Client: My target is Avd, a bacterial diversity-generating retroelement protein: MAEDLKLVQKSYDLCQWMFAHTNKFPKSHRFSIAVRIEVLFLDFLEAVSLAEYRRNKLPLLQKADEQLFRLRLLVRLSHAMKFINTNSYEFAAQGLNELGRILGGLIKKQPAA
The starting antibody Fv is: VH: QVQLQESGPGLVKPSETLSLTCTVSGFSISSGSWHWVRQAPGKGLEWLGVIRVSEGTNYNTPFTSRLTISVDTSKNQFSLKLSSVTAADTAVYYCARTEFYGLSHWGQGTLVTVSS VL: EIVLTQSPDFQSVTPKEKVTITCRASQSVSHLLHWYQQKPDQSPKLLIKHISELASGIPSRFSGSGSGTDFTLTINSLEAEDAATYYCQQTDSDTETFGQGTKLEIK

A model of the two together, with the target as the first chain:
Amino acid sequence: MAEDLKLVQKSYDLCQWMFAHTNKFPKSHRFSIAVRIEVLFLDFLEAVSLAEYRRNKLPLLQKADEQLFRLRLLVRLSHAMKFINTNSYEFAAQGLNELGRILGGLIKKQPAA
Amino acid sequence: QVQLQESGPGLVKPSETLSLTCTVSGFSISSGSWHWVRQAPGKGLEWLGVIRVSEGTNYNTPFTSRLTISVDTSKNQFSLKLSSVTAADTAVYYCARTEFYGLSHWGQGTLVTVSS
Amino acid sequence: EIVLTQSPDFQSVTPKEKVTITCRASQSVSHLLHWYQQKPDQSPKLLIKHISELASGIPSRFSGSGSGTDFTLTINSLEAEDAATYYCQQTDSDTETFGQGTKLEIK
């Protein structure tokens, strides 16, 4: 579906951006918040990519939606702790919200499980 | 419609303080990011700094000791004060607003001349 | 501080031709690079945000591309009204900076 490809493409773009920023986090938080964000984003990207190839997409899309919620939380925390500046936070937040809108639309199109 | 309008003296003496105000209409100054940018005659754009009501200020490095950007929410205005000016501070001064990642709204600009 | 260096400083161009303007950053810039157009005696106008997203009301003949330290503004079929000075800006750093500008004139 064109919407699935659009979601995967935008997820790759935001993921690359996110890793460039988590790479700059203080070393004292590297093994906590930075790794957590990176793992969550990789898990999200995997879930939305695999959903392209599954007949029953809903479990993967719902998992992706949960990962997206956790990402929003940690990105907000990273801004509050000043690990990313306000311009970067606004870019990340808008990007995650856009992914959420696309993902929400895909979930609504799925048959009831 | 968001509109920005600079106001203040067009002539300032060397060593004194340049003071400008930007009046904002059509949007609350309590939200968003509010910038000052200047342009010396025949030269390029130079970013001076930004204020967000909820987050404070960031200033361009050469100006950190001389520049103050402040906000008056009751008047929906933000202001620039640049101390110890010289002829090098002669420029058109713009106020501007960020909408989602770039200076999407600009004032018309006001020329400030620093001269004896 | 991230320094942005534009090329060329000045270009005289024939209408209908393709124009490219480059912006090179002294450090990597992660998506937060924008382009402005400024006509004589006017305020700057946002053209492109986030490397490649057209701002509202901007004709599709304008496009942006690039990554890392190298960015390009392209005007695919130059019109007379495009005679102006063009600036890149990065907002990736807490200290935002502009390039020095590229002036386009029509032959």
């Amino acid at each position: 579906m064109a919407e699935d490809l659009k979601l995967v493409q935008k997820s790759y773009d935001l993921c690359q951006w996110m890793f460039a920023h988590t790479n700059k986090f203080p070393k004292s938080h590297r093994f906590s918040i930075a790794v957590r964000i990176e793992v969550l984003f990789l898990d999200f990207l995997e879930a939305v990519s695999l959903a392209e190839y599954r007949r029953n997409k809903l479990p993967l899309l719902q998992k992706a939606d949960e990962q997206l919620f956790r990402l929003r939380l940690l990105v907000r925390l990273s801004h509050a702790m000043k690990f990313i500046n306000t311009n970067s936070y606004e870019f990340a937040a808008q990007g995650l919200n856009e992914l959420g809108r696309i993902l929400g639309g895909l979930i609504k199109k799925q048959p009831a499980a | 419609q968001v509109q920005l309008q600079e106001s203040g003296p067009g002539l300032v003496k060397p060593s004194e303080t340049l003071s400008l105000t930007c009046t904002v209409s059509g949007f609350s100054i309590s939200s968003g990011s509010w910038h000052w940018v200047r342009q010396a005659p025949g030269k390029g754009l130079e970013w001076l700094g930004v204020i967000r009501v909820s987050e404070g200020t960031n200033y361009n490095t050469p100006f950190t000791s001389r520049l103050t950007i402040s906000v008056d929410t009751s008047k929906n205005q933000f202001s620039l004060k640049l101390s110890s000016v010289t002829a090098a501070d002669t420029a058109v001064y713009y106020c501007a607003r960020t909408e989602f990642y770039g200076l999407s709204h600009w004032g018309q600009g006001t020329l400030v001349t620093v001269s004896s | 501080e991230i320094v942005l260096t534009q090329s060329p400083d000045f270009q005289s161009v024939t209408p209908k031709e393709k124009v490219t303007i480059t912006c090179r950053a002294s450090q990597s810039v992660s998506h937060l690079l924008h382009w402005y157009q400024q006509k004589p005696d006017q305020s700057p106008k946002l053209l492109i945000k986030h490397i490649s997203e057209l701002a509202s009301g901007i004709p599709s003949r304008f496009s942006g591309s690039g990554s890392g330290t190298d960015f390009t503004l392209t005007i695919n079929s130059l019109e007379a009204e495009d005679a102006a000075t063009y600036y890149c800006q990065q907002t990736d750093s807490d200290t935002e900076t502009f390039g020095q500008g590229t002036k386009l004139e029509i032959k």
Where do they meet?

Consultant: Every structure and outcome here is a computed prediction, with no binding measurement behind it. Antibody residues carry HC or LC for heavy or light chain, numbered sequentially along each; the others belong to Avd.

The site is mostly helical. LC His31, Leu32 and His50 gather around Avd Phe91, with LC Ser30 and His31 at Avd Trp17. CDR-L3 hydrogen-bonds to Asn85 and Asn87. HC Arg52 forms a salt bridge with Glu90, HC Glu55 meets Thr86, and HC Tyr101 lies against Phe91 and Gln94.

Client: What happens in the opening round, with LC Asp92 to Asn and LC Asp94 to Gly?

Consultant: Computed binding goes down sharply. Both CDR-L3 aspartates hydrogen-bond to Asn85 beforehand, LC Asp92 through its backbone. The variant cannot be placed reliably, so its contacts are unknown. Lost charge or a floppier loop could be responsible. The start remains the parent, the best design so far.

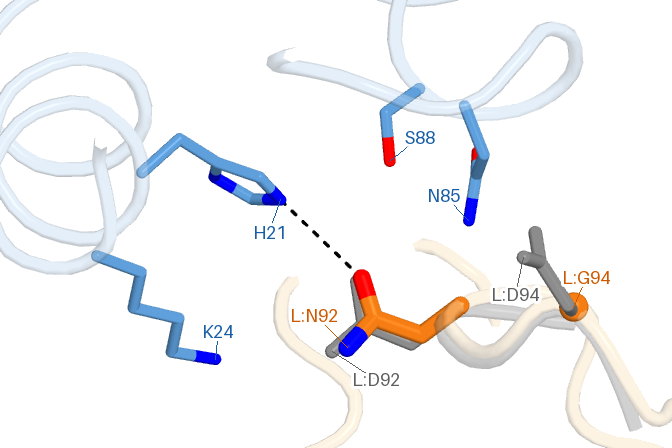
LC Asp92 to Asn and LC Asp94 to Gly near Avd Asn85 and Ser88, with old side chains gray, new ones orange and target residues blue. The close-ups each come from a single predicted structure, whose polar contacts are dashed; the text goes by what most predictions agree on, which may be fewer bonds.

Client: And HC Phe100 to Pro with LC His31 to Lys?

Consultant: The pair is predicted to strengthen binding and enters the parent. In CDR-H3, phenylalanine only grazes Gln94, whereas proline rests against it and may stiffen the loop. In CDR-L1, lysine lies against Trp17 and Phe91 as histidine does. Neither substitution can be credited alone.

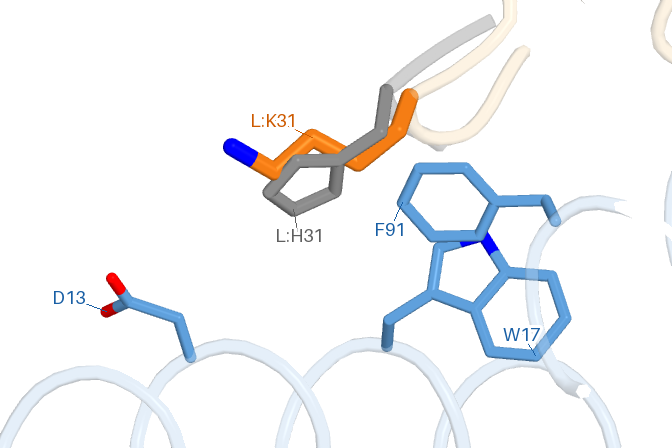
LC His31 to Lys beside Avd Trp17 and Phe91.

Client: What about LC Ser30 to Ala?

Consultant: That is a predicted loss. Serine hydrogen-bonds to Trp17, while alanine, lacking the hydroxyl, just leans on it. Nonpolar contact seems a poor replacement for that bond, and serine stays.

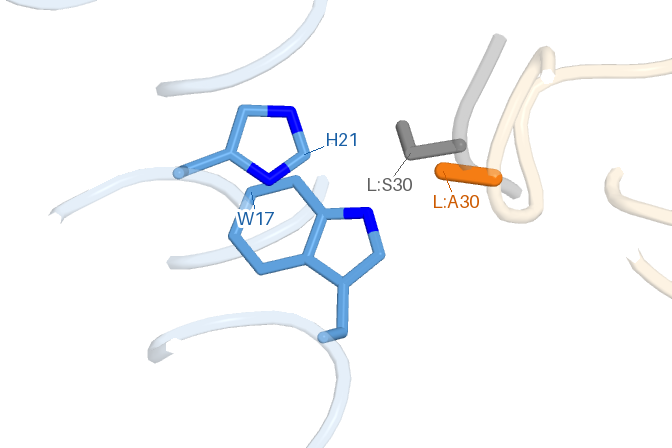
LC Ser30 to Ala beside Avd Trp17 and His21.

Client: How does LC Asp94 to Ser fare?

Consultant: Computed binding is essentially unchanged. In this parent the aspartate merely brushes Asn85, and so does serine, so there appears to be little to lose. Aspartate is retained.

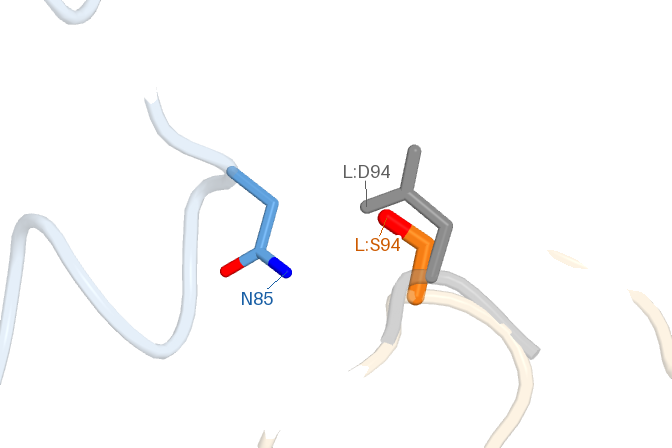
LC Asp94 to Ser near Avd Asn85.

Client: What comes of HC Glu99 to Arg with LC Ser28 to Arg?

Consultant: The modelled interaction holds about level. These CDR-H3 and CDR-L1 positions have no lasting contact with Avd before or after, which may be why the added positive charge matters little. Neither is kept.

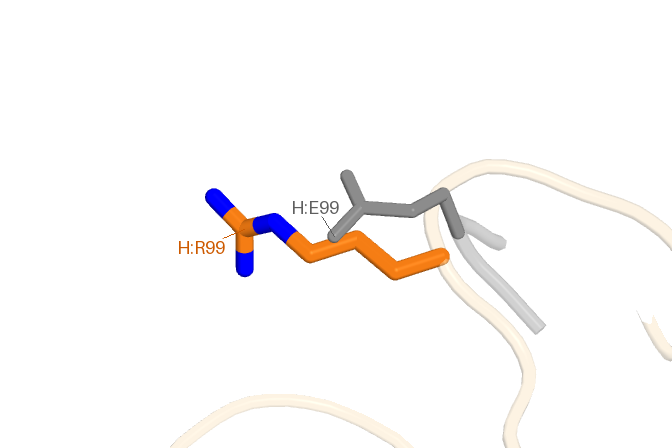
HC Glu99 to Arg, with no Avd residue near enough to show.

Client: And LC Ser30 to Thr?

Consultant: Predicted binding stays about the same. Threonine bonds to Trp17 through its backbone and adds a hydrogen bond to His21, while HC Glu55 loses its bond to Thr86. Another small hydroxyl residue seems acceptable here, but the parent keeps serine.

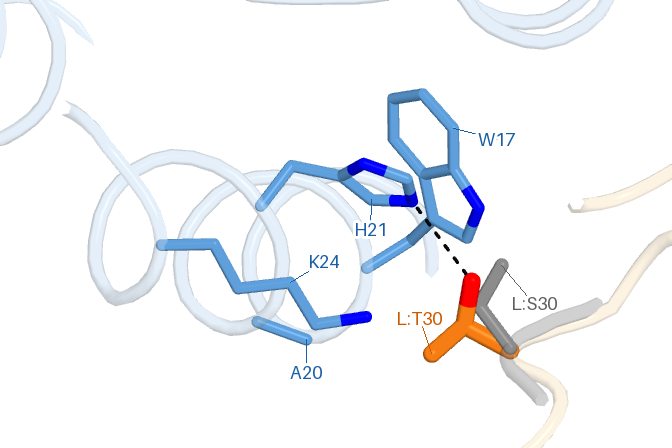
LC Ser30 to Thr near Avd Trp17, His21 and Lys24.

Client: What does LC Leu32 to Phe do?

Consultant: It is predicted to weaken binding greatly. This CDR-L1 leucine nestles against Asn87 and Phe91; with phenylalanine, no dependable arrangement of the complex emerges. The larger, rigid ring may not fit that space, and leucine stays.

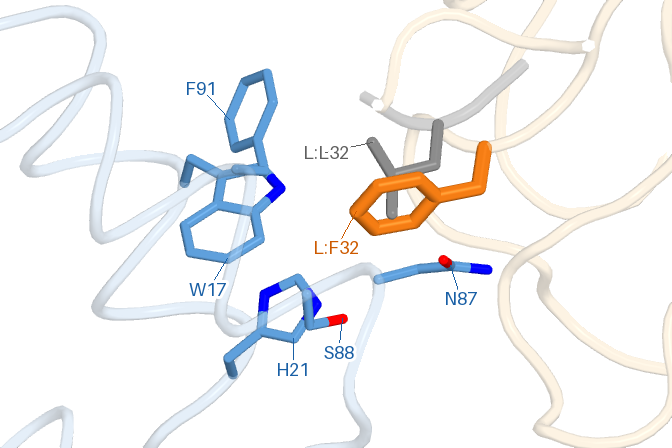
LC Leu32 to Phe among Avd Trp17, Asn87 and Phe91.

Client: How about LC Asp92 to Glu?

Consultant: Computed binding hardly moves. The backbone bond to Asn85 persists, and the longer side chain reaches His21 for a hydrogen bond and Lys24 for a salt bridge. Those may only repay the cost of shedding water and ordering a flexible side chain. The parent is unchanged.

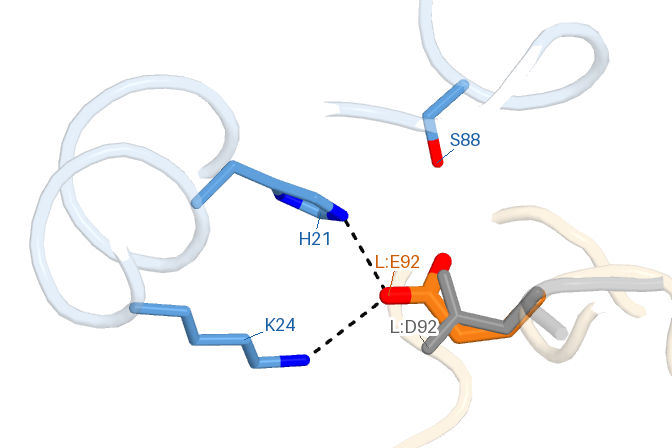
LC Asp92 to Glu near Avd His21, Lys24 and Ser88.

Client: This round has HC Glu55 to Leu. What follows?

Consultant: The modelled interaction gets stronger, and leucine is carried forward. The CDR-H2 glutamate touches and hydrogen-bonds to Thr86. Leucine gives up the bond but lies against both Thr86 and Tyr89, whose methyl group and ring plausibly suit a nonpolar partner.

Other contacts appear too: HC Ser33 hydrogen-bonds to Glu90, HC Arg52 presses against that same glutamate, and the LC Ser93 backbone bonds to Asn87.

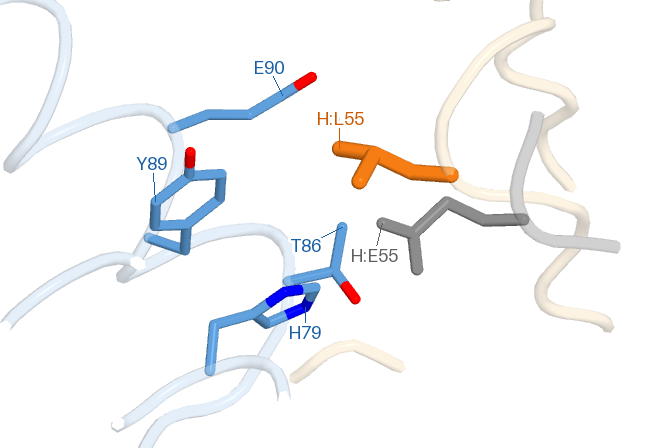
HC Glu55 to Leu near Avd Thr86, Tyr89 and Glu90.

Client: On that parent, what about LC Asp94 to Asn?

Consultant: It brings a large predicted loss. The aspartate now sits against Asn85 and Thr86 and hydrogen-bonds to the backbone of Thr86 and Asn87. Asparagine retains only the Asn85 contact and the Thr86 bond. A carboxylate probably suits backbone NH groups better, since both its oxygens accept bonds. The earlier tolerance of serine belongs to a parent where this position is hardly engaged. Aspartate stays.

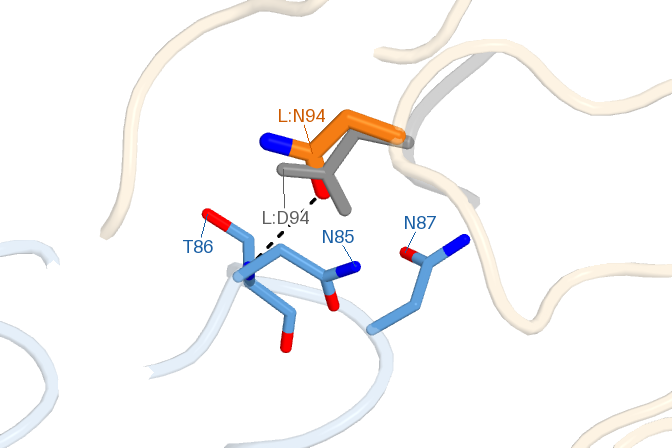
LC Asp94 to Asn beside Avd Asn85, Thr86 and Asn87.

Client: And LC Asp92 to Ser together with LC Asp94 to Ser?

Consultant: Computed binding goes down steeply, so both are dropped. LC Ser92 preserves the backbone bond to Asn85, but LC Ser94 only skims that residue and lets go of Thr86 and Asn87. A new backbone bond from LC Ser30 to Trp17 does not compensate. The contacts point to LC position 94, though the pair leaves that unproven.

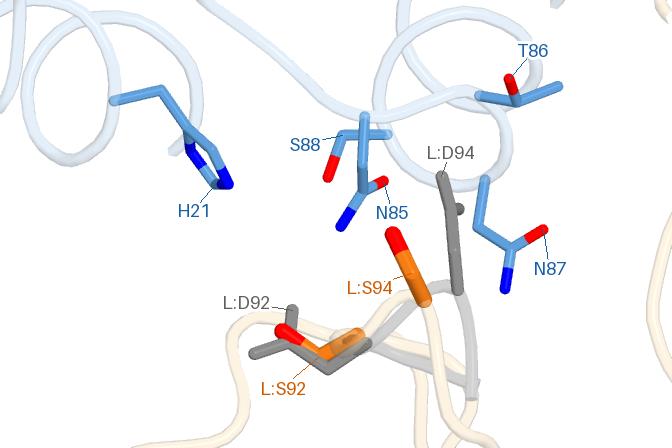
LC Asp92 to Ser and LC Asp94 to Ser near Avd Asn85, Thr86 and Asn87.

Client: What is the effect of HC Tyr101 to Asn?

Consultant: It is predicted to boost binding, making a new parent. The CDR-H3 tyrosine rests on Gln94, whereas the smaller asparagine has no persistent contact with Avd. The contacts do not explain this gain.

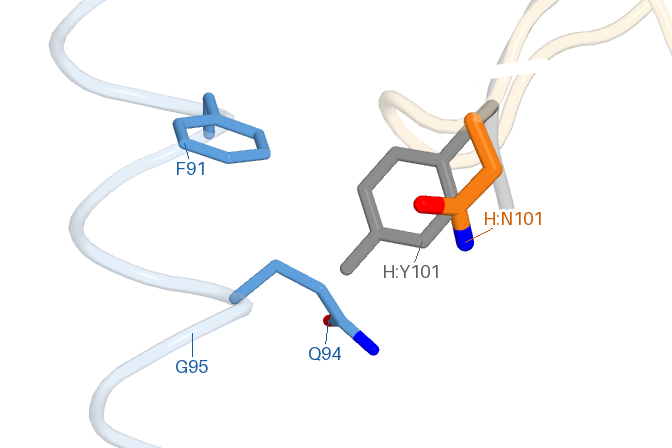
HC Tyr101 to Asn near Avd Phe91, Gln94 and Gly95.

Client: What about LC Ser30 to Gly?

Consultant: The modelled interaction gets much weaker. The hydrogen bond to Trp17 disappears, with nothing replacing it at that position. LC Leu32 picks up Asn87, but HC Leu55 loses Tyr89, LC Ser93 its bond to Asn87, and LC Asp94 its fit against Asn85. Alongside alanine and threonine, this suggests the hydroxyl matters; glycine may also loosen the loop. Serine remains.

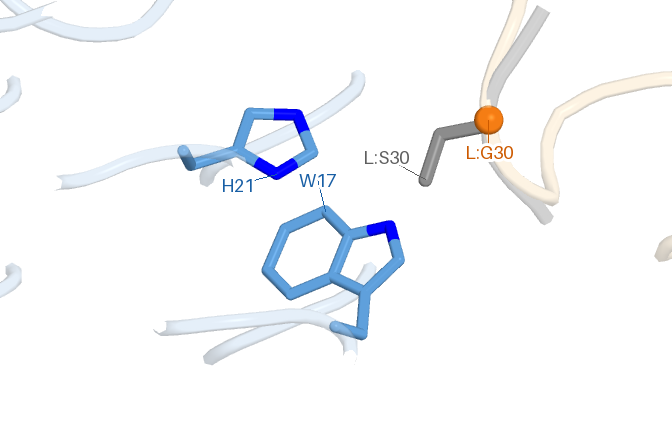
LC Ser30 to Gly beside Avd Trp17 and His21.

Client: How do HC Arg52 to Lys and LC Asp94 to Thr perform?

Consultant: Together they are predicted to diminish binding severely and are not kept. Lysine holds Glu90, salt bridge included, but lacks arginine's Thr86 contact and Asn87 hydrogen bond, perhaps because one amine cannot span what a broad guanidinium does. Threonine trades aspartate's backbone grip for a faint touch on Asn85.

Again LC Leu32 gains Asn87, while HC Leu55 loses Tyr89 and LC Ser93 its bond. Either substitution could account for the loss.

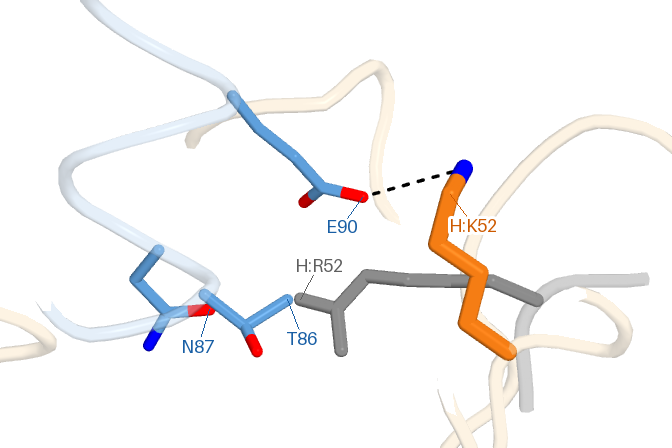
HC Arg52 to Lys beside Avd Thr86, Asn87 and Glu90.

Client: And HC Pro100 to Leu?

Consultant: The predicted loss is large, so proline stays. Both residues lie against Gln94, but HC Ser33 loses Glu90, HC Leu55 loses Tyr89 and LC Ser93 loses Asn87, though LC Leu32 gains contact there. Proline's constrained backbone may hold CDR-H3 in a shape that helps the other loops settle.

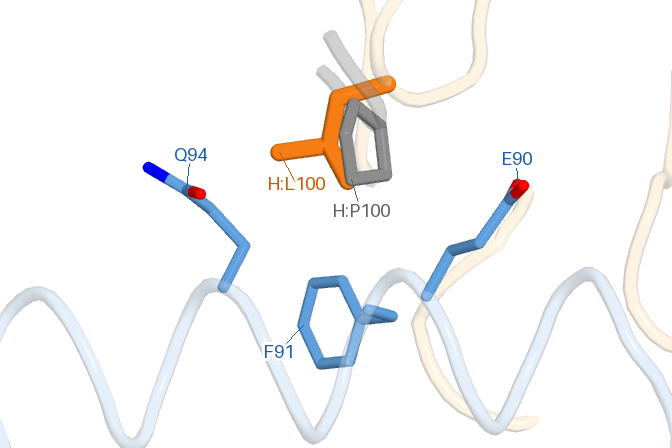
HC Pro100 to Leu near Avd Glu90, Phe91 and Gln94.

Client: What happens with LC Leu32 to Asn?

Consultant: Computed binding goes down. Leucine covers Phe91, whereas asparagine makes only glancing contact with Trp17, and LC Lys31 comes off Phe91 too. A polar amide probably suits that ring poorly. Given the phenylalanine result, both size and nonpolar character seem to count, and leucine is retained.

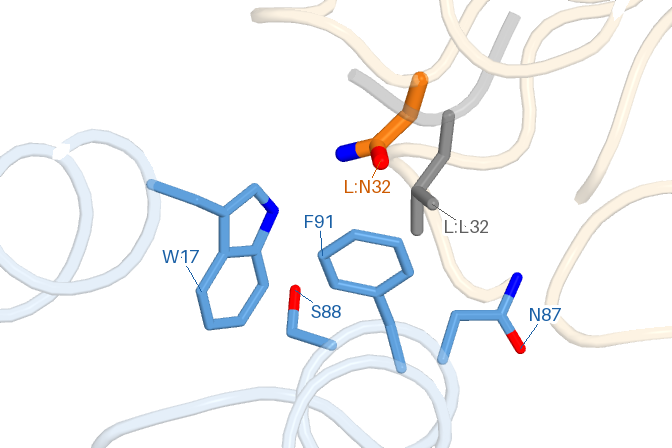
LC Leu32 to Asn among Avd Trp17, Asn87 and Phe91.

Client: What about HC Leu55 to Ile with HC Asn58 to Trp?

Consultant: This CDR-H2 pair is predicted to weaken binding substantially and is set aside. Isoleucine meets His79 instead of Thr86 and Tyr89, while HC position 58 scarcely reaches Thr86 either way. LC Asp94 loses its close fit to Asn85 and Thr86 and its bond to the Thr86 backbone. Isoleucine's branching or tryptophan's bulk might shift the interface; this round cannot separate them.

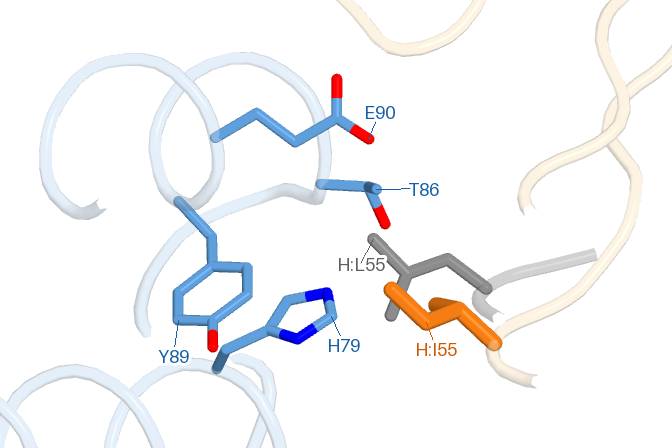
HC Leu55 to Ile near Avd His79, Thr86 and Tyr89.

Client: And LC Ser93 to Asn?

Consultant: The modelled interaction gets weaker, so serine stays. Either residue bonds to Asn87 through its own backbone, which leaves the loss at this CDR-L3 position unexplained by contacts.

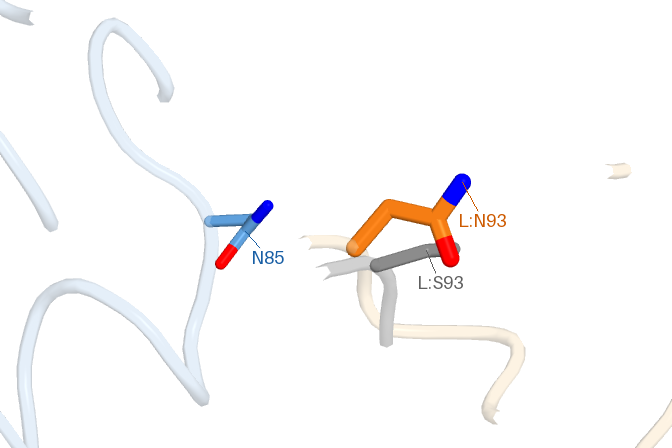
LC Ser93 to Asn near Avd Asn85.

Client: Which design comes out best overall?

Consultant: The one combining HC Glu55 to Leu, HC Phe100 to Pro, HC Tyr101 to Asn and LC His31 to Lys. Its predicted binding is far stronger than the start's, and its interface is modelled with confidence.
Its sequence is: VH: QVQLQESGPGLVKPSETLSLTCTVSGFSISSGSWHWVRQAPGKGLEWLGVIRVSLGTNYNTPFTSRLTISVDTSKNQFSLKLSSVTAADTAVYYCARTEPNGLSHWGQGTLVTVSS VL: EIVLTQSPDFQSVTPKEKVTITCRASQSVSKLLHWYQQKPDQSPKLLIKHISELASGIPSRFSGSGSGTDFTLTINSLEAEDAATYYCQQTDSDTETFGQGTKLEIK

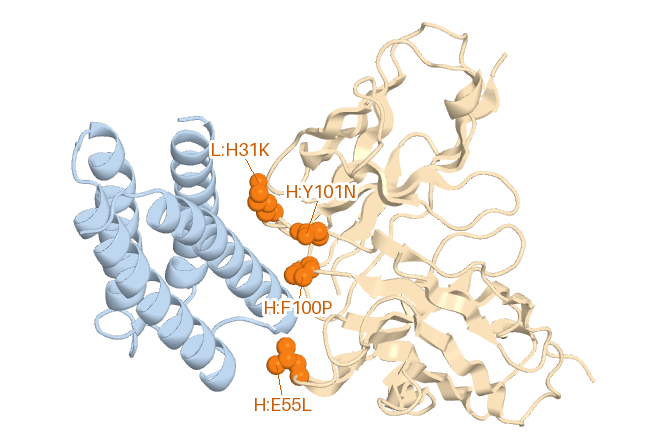
The whole final complex, with Avd pale blue, the antibody pale orange and side chains that differ from the start as orange spheres.

Client: So what does Avd want from a binder?

Consultant: The predictions favor a polar grip on Avd Asn85 to Glu90, flanked by nonpolar contacts. LC Asp94 offers a carboxylate to the backbone of Thr86 and Asn87, supported by bonds from LC Glu96 and the backbone of LC positions 91 to 93. HC Arg52 spans Thr86, Asn87 and Glu90, aided by HC Ser33.

Around that, they favor leucine at HC 55 for Thr86 and Tyr89, proline at HC 100 by Gln94, and leucine at LC 32 for Phe91, which LC Lys31 and LC His50 also contact. LC 30 does best with a small hydroxyl residue near Trp17. Asparagine beats tyrosine at HC 101, and serine beats asparagine at LC 93, for unclear reasons.

They argue against phenylalanine or asparagine at LC 32, removing the LC 30 hydroxyl, exchanging HC Pro100 for leucine, and replacing LC Asp94 once it engages the target's backbone. Extra polar contacts alone, as with glutamate at LC 92, need not bring a predicted gain.